# Side-chain variation in a minibinder against RecX

The target is the regulatory protein RecX from Alcaligenaceae.

Target sequence: MAGSTDDDFEQLAPDAADGQRRGFSRTGPSLKARAIGYLSRREHSRAELQRKLAPHTNPDDPDELTRVLDELEREKWQSNQRFAQSLVHRRAPKKGAAVVVQELRRHGVADDDVAAIHDQLRATEYDRAKAVWLRKFGAPPADSKEYARQMRFLASRGFSPAILRQILGDLDDFLE

Starting binder sequence: SDDDLTPEEIREKALRKYLVRYLKDQDRLAKRLRDLVEKGGSRAQMLEVLDMMEELTGLAYEYVENGDPKDDEDD

Co-folded model of the target and the binder:
């Protein structure tokens, strides 16, 4: 009896125990690979990775994101401490201590690390503000209008008023 | 801050930094794979490492080919 059954394709509903065969489907990188890709561009805070990875989570595994973030930290792919140093390196040449410290806090950097960084930033604030001033303006203000413009620009970057007076002098020097 | 660099110089600097980090990550994964082979790790453990190496290579390829997405840079 010749059966004409074409039965080998559908006899087993293929169990998807490895139906998501990650390598086979290749529909997108795993959360961990995505995170390491982000970290290859720069350091990231845990909060940043949580935000960037959230759209790629599997709704059937609600703890996946937390588990991946914990693993990344445990294996030292991610570190808020390294993120903090990287952020300071990128921001401090252009921003005052107050702005940088506030950004570190928004990222959940530990209070002790923020305090140590704040002390470091205060100690260098004059030199950093002077460098910004030299690059942006390069010359002392010629009149009170330019003094106000330069003061406003540097203050908007978060440099302290005492530092700005050291760089620009007192307003009285421009009043006749 | 990239005030002193052209857009192309910024892109080249970012590419070099990315690839240096990618190579460091691959070295770390290769070391993990070697440890698994030498210590008799399971096939599943070895495949996890190999899959990660392949995924990171794919991301690096996309970065070299298509560049850094603009919204990924803070400044």
């Amino acid at each position: 009896m010749a059966g004409s059954t074409d039965d080998d394709f559908e006899q087993l509903a293929p169990d998807a125990a490895d139906g998501q065969r990650r390598g086979f489907s290749r529909t997108g990188p795993s959360l961990k690979a995505r995170a390491i890709g982000y970290l290859s561009r720069r350091e990231h805070s845990r909060a940043e990775l949580q935000r960037k990875l959230a759209p790629h989570t599997n709704p059937d595994d609600p703890d996946e994101l937390t588990r991946v973030l914990d693993e990344l930290e445990r294996e030292k792919w991610q570190s808020n401490q390294r993120f903090a140093q990287s952020l300071v390196h990128r921001r401090a040449p252009k921003k005052g201590a107050a702005v940088v410290v506030q950004e570190l806090r928004r990222h959940g950097v530990a209070d002790d690390d923020v305090a140590a960084i704040h002390d470091q930033l205060r100690a260098t604030e004059y030199d950093r503000a002077k460098a910004v001033w030299l690059r942006k303006f390069g010359a002392p203000p010629a009149d009170s209008k330019e003094y106000a413009r330069q003061m406003r620009f540097l203050a908007s970057r978060g440099f302290s008023p005492a530092i700005l007076r050291q760089i620009l002098g007192d307003l009285d020097d421009f009043l006749e | 801050s990239d005030d002193d660099l052209t857009p192309e110089e910024i892109r080249e600097k970012a590419l070099r930094k990315y690839l240096v980090r990618y190579l460091k990550d691959q070295d770390r994964l290769a070391k993990r794979l070697r440890d698994l082979v030498e210590k008799g790790g399971s096939r599943a453990q070895m495949l996890e490492v190999l899959d990660m190496m392949e995924e990171l290579t794919g991301l690096a390829y996309e970065y070299v080919e298509n560049g850094d997405p603009k919204d990924d840079e803070d400044d």

All structures and binding outcomes described here are computational predictions, not measurements.

## Round 1: L59F

The mutation L59F, in the binder's second helix, leaves the ranking essentially unchanged. Leu59 lies against target Pro29 and Ala33, whereas the larger phenylalanine meets target Gly37 and Arg41 in a shifted pose. Binder Arg21 gains a salt bridge to target Glu43, while binder Glu55 loses its hydrogen bonds to target Ser30. These and other exchanges appear to cancel, and the starting design remains the incumbent.

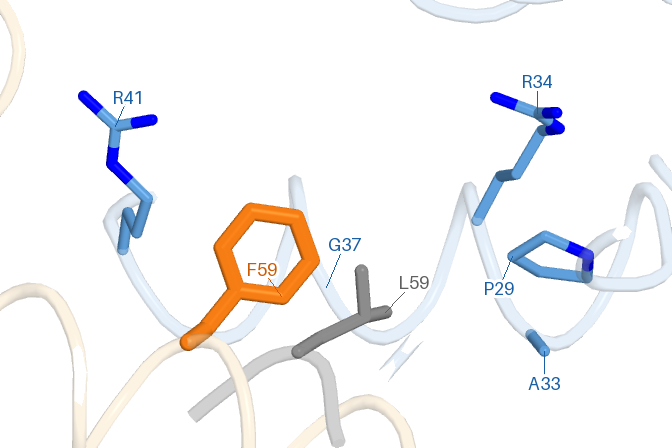
L59F beside target Pro29, Ala33, Gly37 and Arg41, with the old side chain in gray, the new one in orange and target residues in blue. Throughout, dashed lines are the polar contacts of just the one model drawn; the text goes by what most predictions agree on, which may be fewer bonds.

## Round 2: D4I and R28K

With D4I in the N-terminal loop and R28K in the first helix, the design ranks worse. Binder Asp4 has no stable contact to lose, but Arg28 hydrogen-bonds to the backbone of target Glu75 and rests against target Trp77. The variant cannot be placed reliably on the target. Losing the arginine is a plausible cause, although this round cannot separate the two mutations. Neither is kept.

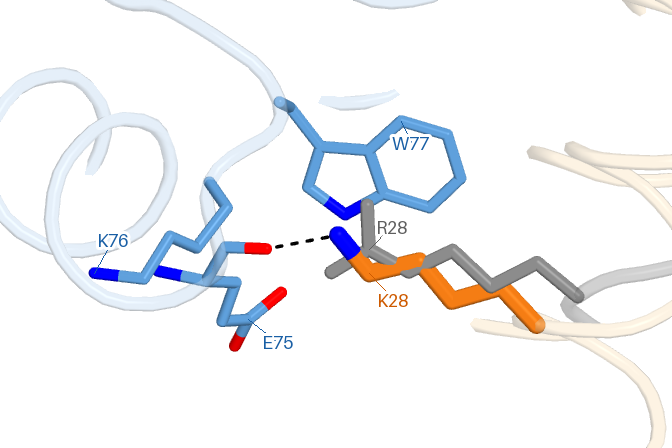
R28K with target Glu75, Lys76 and Trp77.

## Round 3: P69D

P69D, in the binder's C-terminal loop, ranks level with the incumbent. The proline ring lies against target Arg41. Aspartate could in principle pair with that positive side chain, yet it forms no persistent contact. The proline's packing therefore seems dispensable in this background, and the incumbent stands.

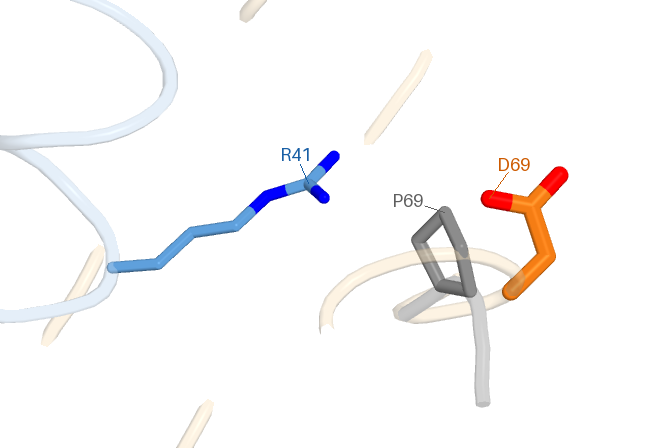
P69D with target Arg41.

## Round 4: D68L and D74S

The modelled interface improves greatly when D68L and D74S enter the C-terminal loop together. Binder Asp68 only grazes target Arg41, whereas leucine packs against it, plausibly using the nonpolar stretch of the arginine side chain. Binder Asp74 has a marginal contact with target Arg42, and serine has no lasting partner.

The pose also shifts. Binder Glu48 gains a salt bridge to target Lys32 and binder Met52 reaches target Ile36, while the hydrogen bonds from binder Glu55 to target Ser30 disappear. The gain could reflect new packing, a less acidic loop or the altered pose, and cannot be assigned to either mutation alone. Both pass into the new incumbent.

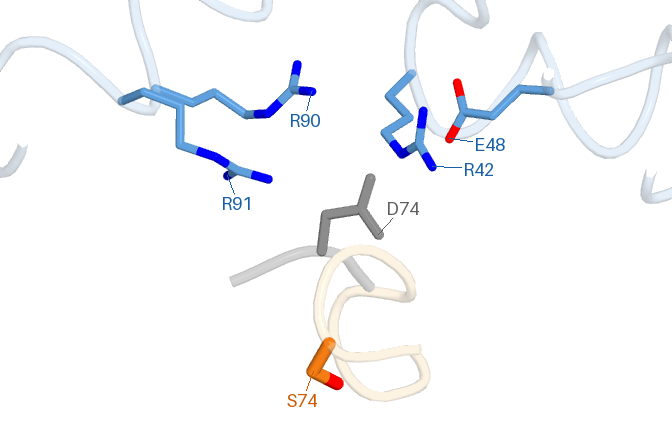
D74S with target Arg42, Glu48, Arg90 and Arg91.

## Round 5: E55Y

E55Y, in the second helix, ranks better and is carried forward. Binder Glu55 lies against target Pro29 and Ala33, and tyrosine keeps both contacts while extending to target Arg34. An aromatic ring probably suits the nonpolar proline and alanine better than a carboxylate does.

The binder moves again, so the benefit may not be purely local. Its Asp3 forms a salt bridge with target Arg135 and its Asp25 hydrogen-bonds to target Ser40, while the contacts just gained by binder Glu48 and Met52 are lost.

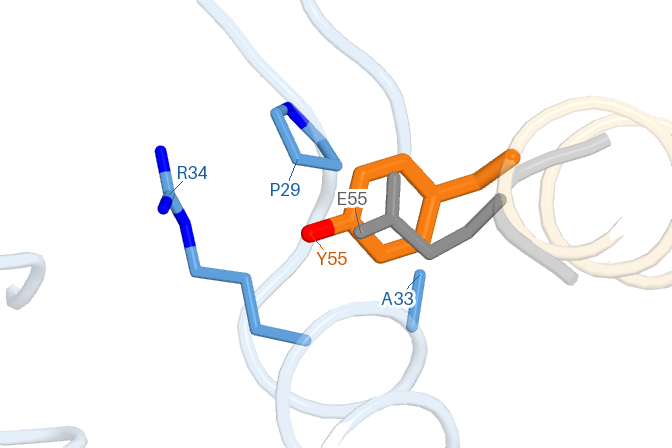
E55Y with target Pro29, Ala33 and Arg34.

## Round 6: R28K

When R28K is made alone, the modelled interface deteriorates. Lysine retains the positive charge, the hydrogen bond to the backbone of target Glu75 and the packing against target Trp77, so the contacts do not explain the decline. One possibility is that arginine's flat guanidinium group fits an indole ring and a backbone carbonyl better than lysine's compact amine. The incumbent keeps Arg28.

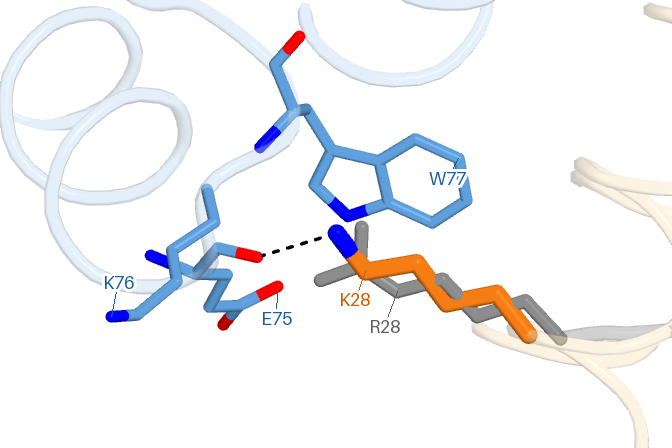
R28K beside target Glu75, Lys76 and Trp77.

## Round 7: R32Q

R32Q makes no appreciable difference to the ranking. In the starting design, this first-helix arginine forms a salt bridge with target Glu75, but in the incumbent it has no steady partner. Glutamine only brushes target Glu75 and Trp77. Little seems to depend on the charge here, and the mutation is not retained.

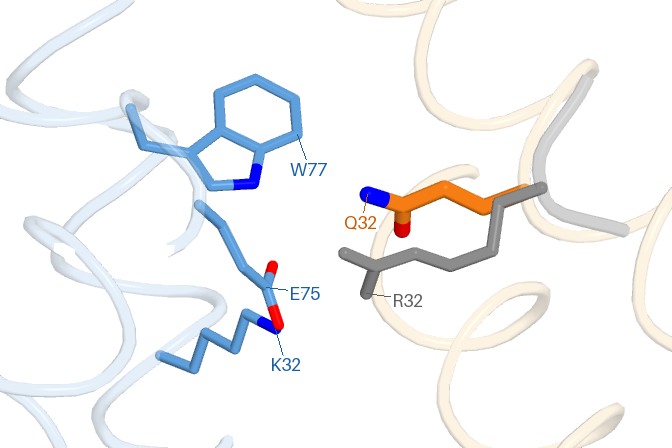
R32Q with target Lys32, Glu75 and Trp77.

## Round 8: L29Y

The first-helix mutation L29Y ranks far worse. Binder Leu29 sits against target Trp77, alongside binder Asp25 and Arg28. With tyrosine, the model finds no dependable binding arrangement, so the new contacts are unknown. A reasonable inference is that the space beside the tryptophan admits leucine but not a longer, rigid ring with a polar tip. Leu29 stays.

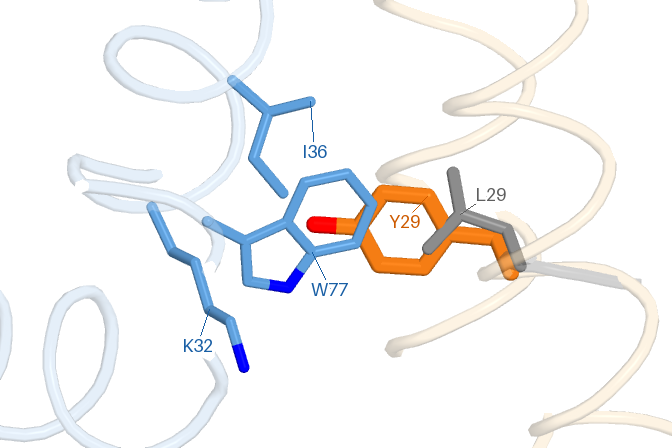
L29Y, laid onto the earlier design's pose, with target Lys32, Ile36 and Trp77.

## Round 9: D25W

D25W, also in the first helix, ranks about the same as the incumbent. Aspartate hydrogen-bonds to target Ser40 and touches target Trp77. Tryptophan spreads across target Ile36, Leu39, Ser40 and Trp77, with a hydrogen bond to the Leu39 backbone. Meanwhile, binder Arg28 transfers its hydrogen bond from the backbone of target Glu75 to that of Lys76 and approaches the like charge of target Arg82. This disturbance may offset the broader packing. The mutation is set aside.

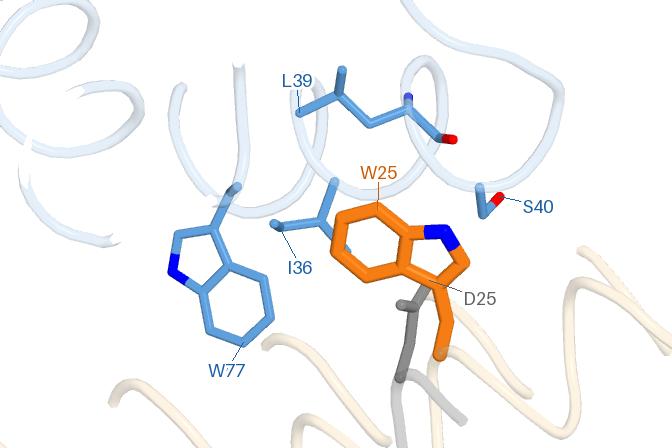
D25W with target Ile36, Leu39, Ser40 and Trp77.

## Round 10: D3E

The ranking holds steady with D3E in the N-terminal loop. Binder Asp3 forms a salt bridge with target Arg135, which glutamate, one methylene longer, fails to maintain. The pair apparently contributes little, as is common for exposed charges on flexible segments. The incumbent is unchanged.

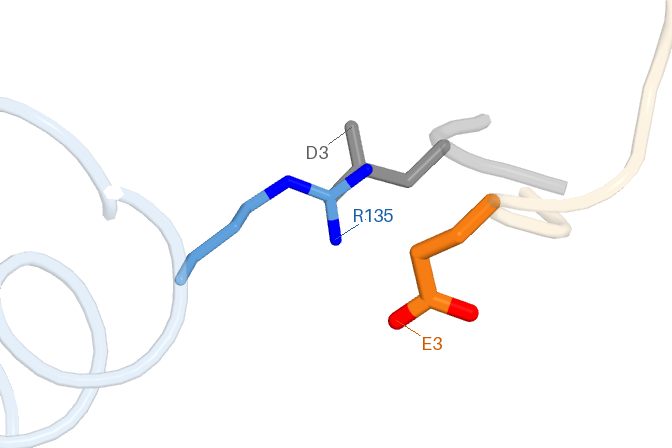
D3E with target Arg135.

## Round 11: L59P

With L59P, the modelled interface deteriorates sharply. Binder Leu59 makes only glancing contact with target Gly37, yet the proline variant has no credible placement on the target. Since phenylalanine is tolerated here in round 1, the likely problem lies in the backbone: proline lacks an amide hydrogen and could distort the second helix. The mutation is rejected.

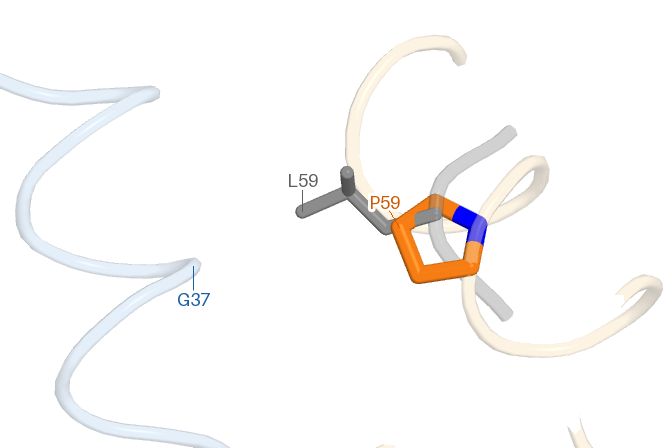
L59P with target Gly37.

## Round 12: D25V

D25V improves the modelled interface and joins the incumbent. Valine gives up the aspartate's hydrogen bond to target Ser40 and instead packs against that serine, still touching target Trp77. A compact nonpolar group may fit here without the cost of burying a charge or accommodating tryptophan's bulk. The accompanying shift in pose, which brings binder Asp71 and Glu73 against target Arg42, may also contribute.

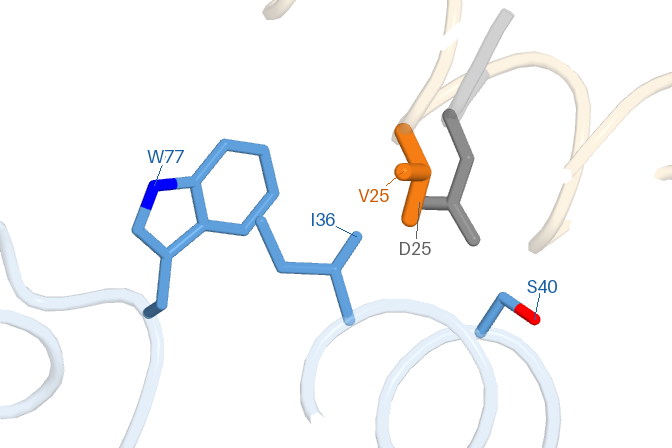
D25V with target Ile36, Ser40 and Trp77.

## Round 13: L56W

The design carrying L56W, in the second helix, ranks far worse. Binder Leu56 makes a hydrophobic contact with target Ile36, whereas the tryptophan variant yields no trustworthy pose. Both side chains are hydrophobic, which points to size or shape: the indole may be too large for the space between the helices of binder and target. The incumbent retains leucine.

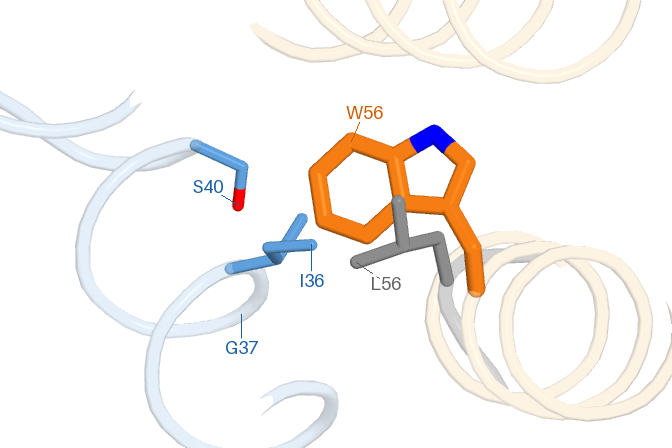
L56W with target Ile36, Gly37 and Ser40.

## Round 14: E54L

E54L ranks neither better nor worse. Glu54, in the binder's second helix, has no stable target contact in the incumbent, while leucine finds a nonpolar partner in target Phe24. Elsewhere, binder Leu68 loses its packing against target Arg41. The two changes may balance, or both may be minor, and the mutation is not adopted.

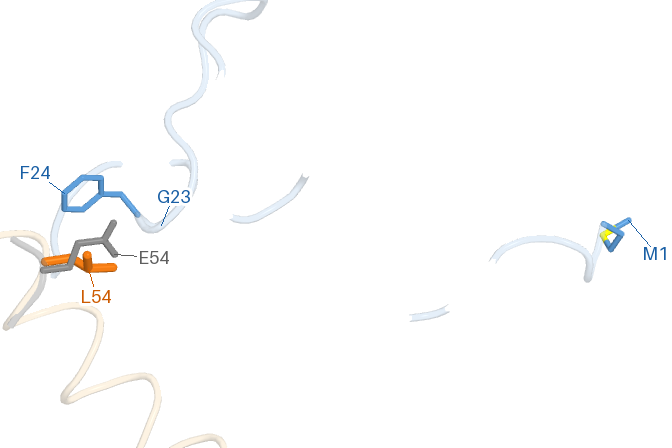
E54L with target Met1, Gly23 and Phe24.

## Round 15: G58Y

G58Y, one turn further along the same helix, leaves the ranking much as it is. Glycine makes no lasting contact, whereas tyrosine reaches target Phe24. The pose shifts, and binder Leu68 again stops packing against target Arg41. Contact with Phe24 thus brings no net predicted benefit from either position, and the incumbent keeps Gly58.

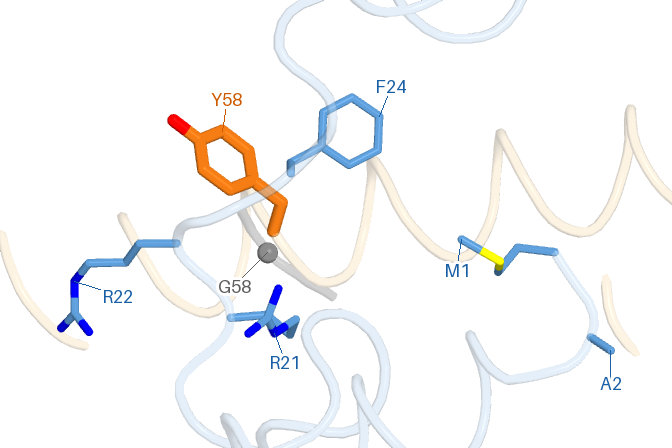
G58Y with target Met1, Ala2, Arg21, Arg22 and Phe24.

## Round 16: V25I and L68I

Together, V25I and L68I rank on a par with the incumbent. Binder Ile25 meets target Ser40 and Trp77 just as valine does, consistent with a site that accepts β-branched hydrophobic residues. Binder Ile68 makes slighter contact with target Arg41 than leucine, while binder Leu59 settles against target Gly37. Opposing effects of the two mutations cannot be excluded, and neither is kept.

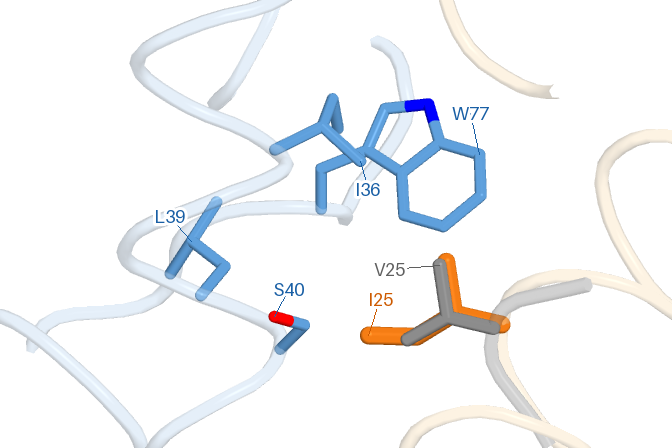
V25I with target Ile36, Leu39, Ser40 and Trp77.

## The final design and what the predictions favor

The best design is the incumbent from round 12. It carries D25V, E55Y, D68L and D74S, and ranks far better than the starting design, with a confidently predicted interface.

Final binder sequence: SDDDLTPEEIREKALRKYLVRYLKVQDRLAKRLRDLVEKGGSRAQMLEVLDMMEYLTGLAYEYVENGLPKDDESD

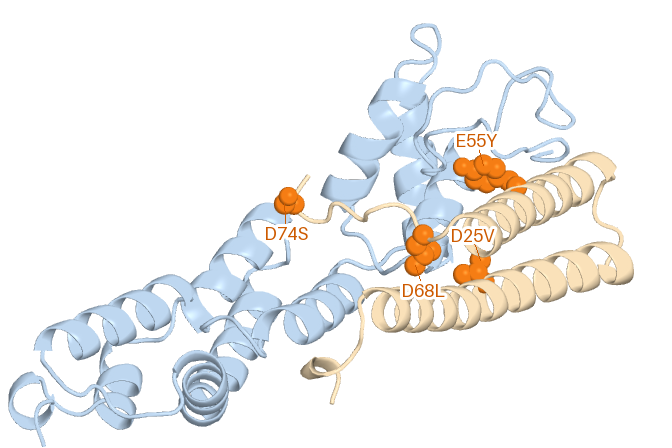
The final complex, with the target in pale blue, the binder in pale orange and the side chains that differ from the start as orange spheres.

On the binder's first helix, the predictions favor a close fit around target Ser40 and Trp77: a compact, branched hydrophobic residue at position 25, arginine at 28 and leucine at 29. Binder Tyr18 lies against target Ser40 and Arg41, and binder Arg21 bonds to the backbone of target Leu39 and pairs with target Glu43, although neither position is tested by mutation.

On the second helix, the favored side chains cover the nonpolar surface of target Pro29, Ala33 and Ile36, with tyrosine at binder position 55 and leucine at 56, joined by the untested Met52. In the C-terminal loop, Leu68 and Ser74 are favored as a pair, though the leucine's contact with target Arg41 can lapse without a net penalty. Binder Asp71, Glu73 and Asp75 form modelled salt bridges among target Arg42, Arg51, Arg90 and Arg91, suggesting that an acidic tail suits this basic surface.

The predictions disfavor tyrosine at binder position 29, tryptophan at 56, lysine at 28 and proline at 59. They are largely indifferent to the substitutions tried at 3, 32, 54, 58 and 69. Overall, they favor intact helices and side chains sized to the surfaces around target Ala33, Ile36 and Trp77 over simply adding contacts.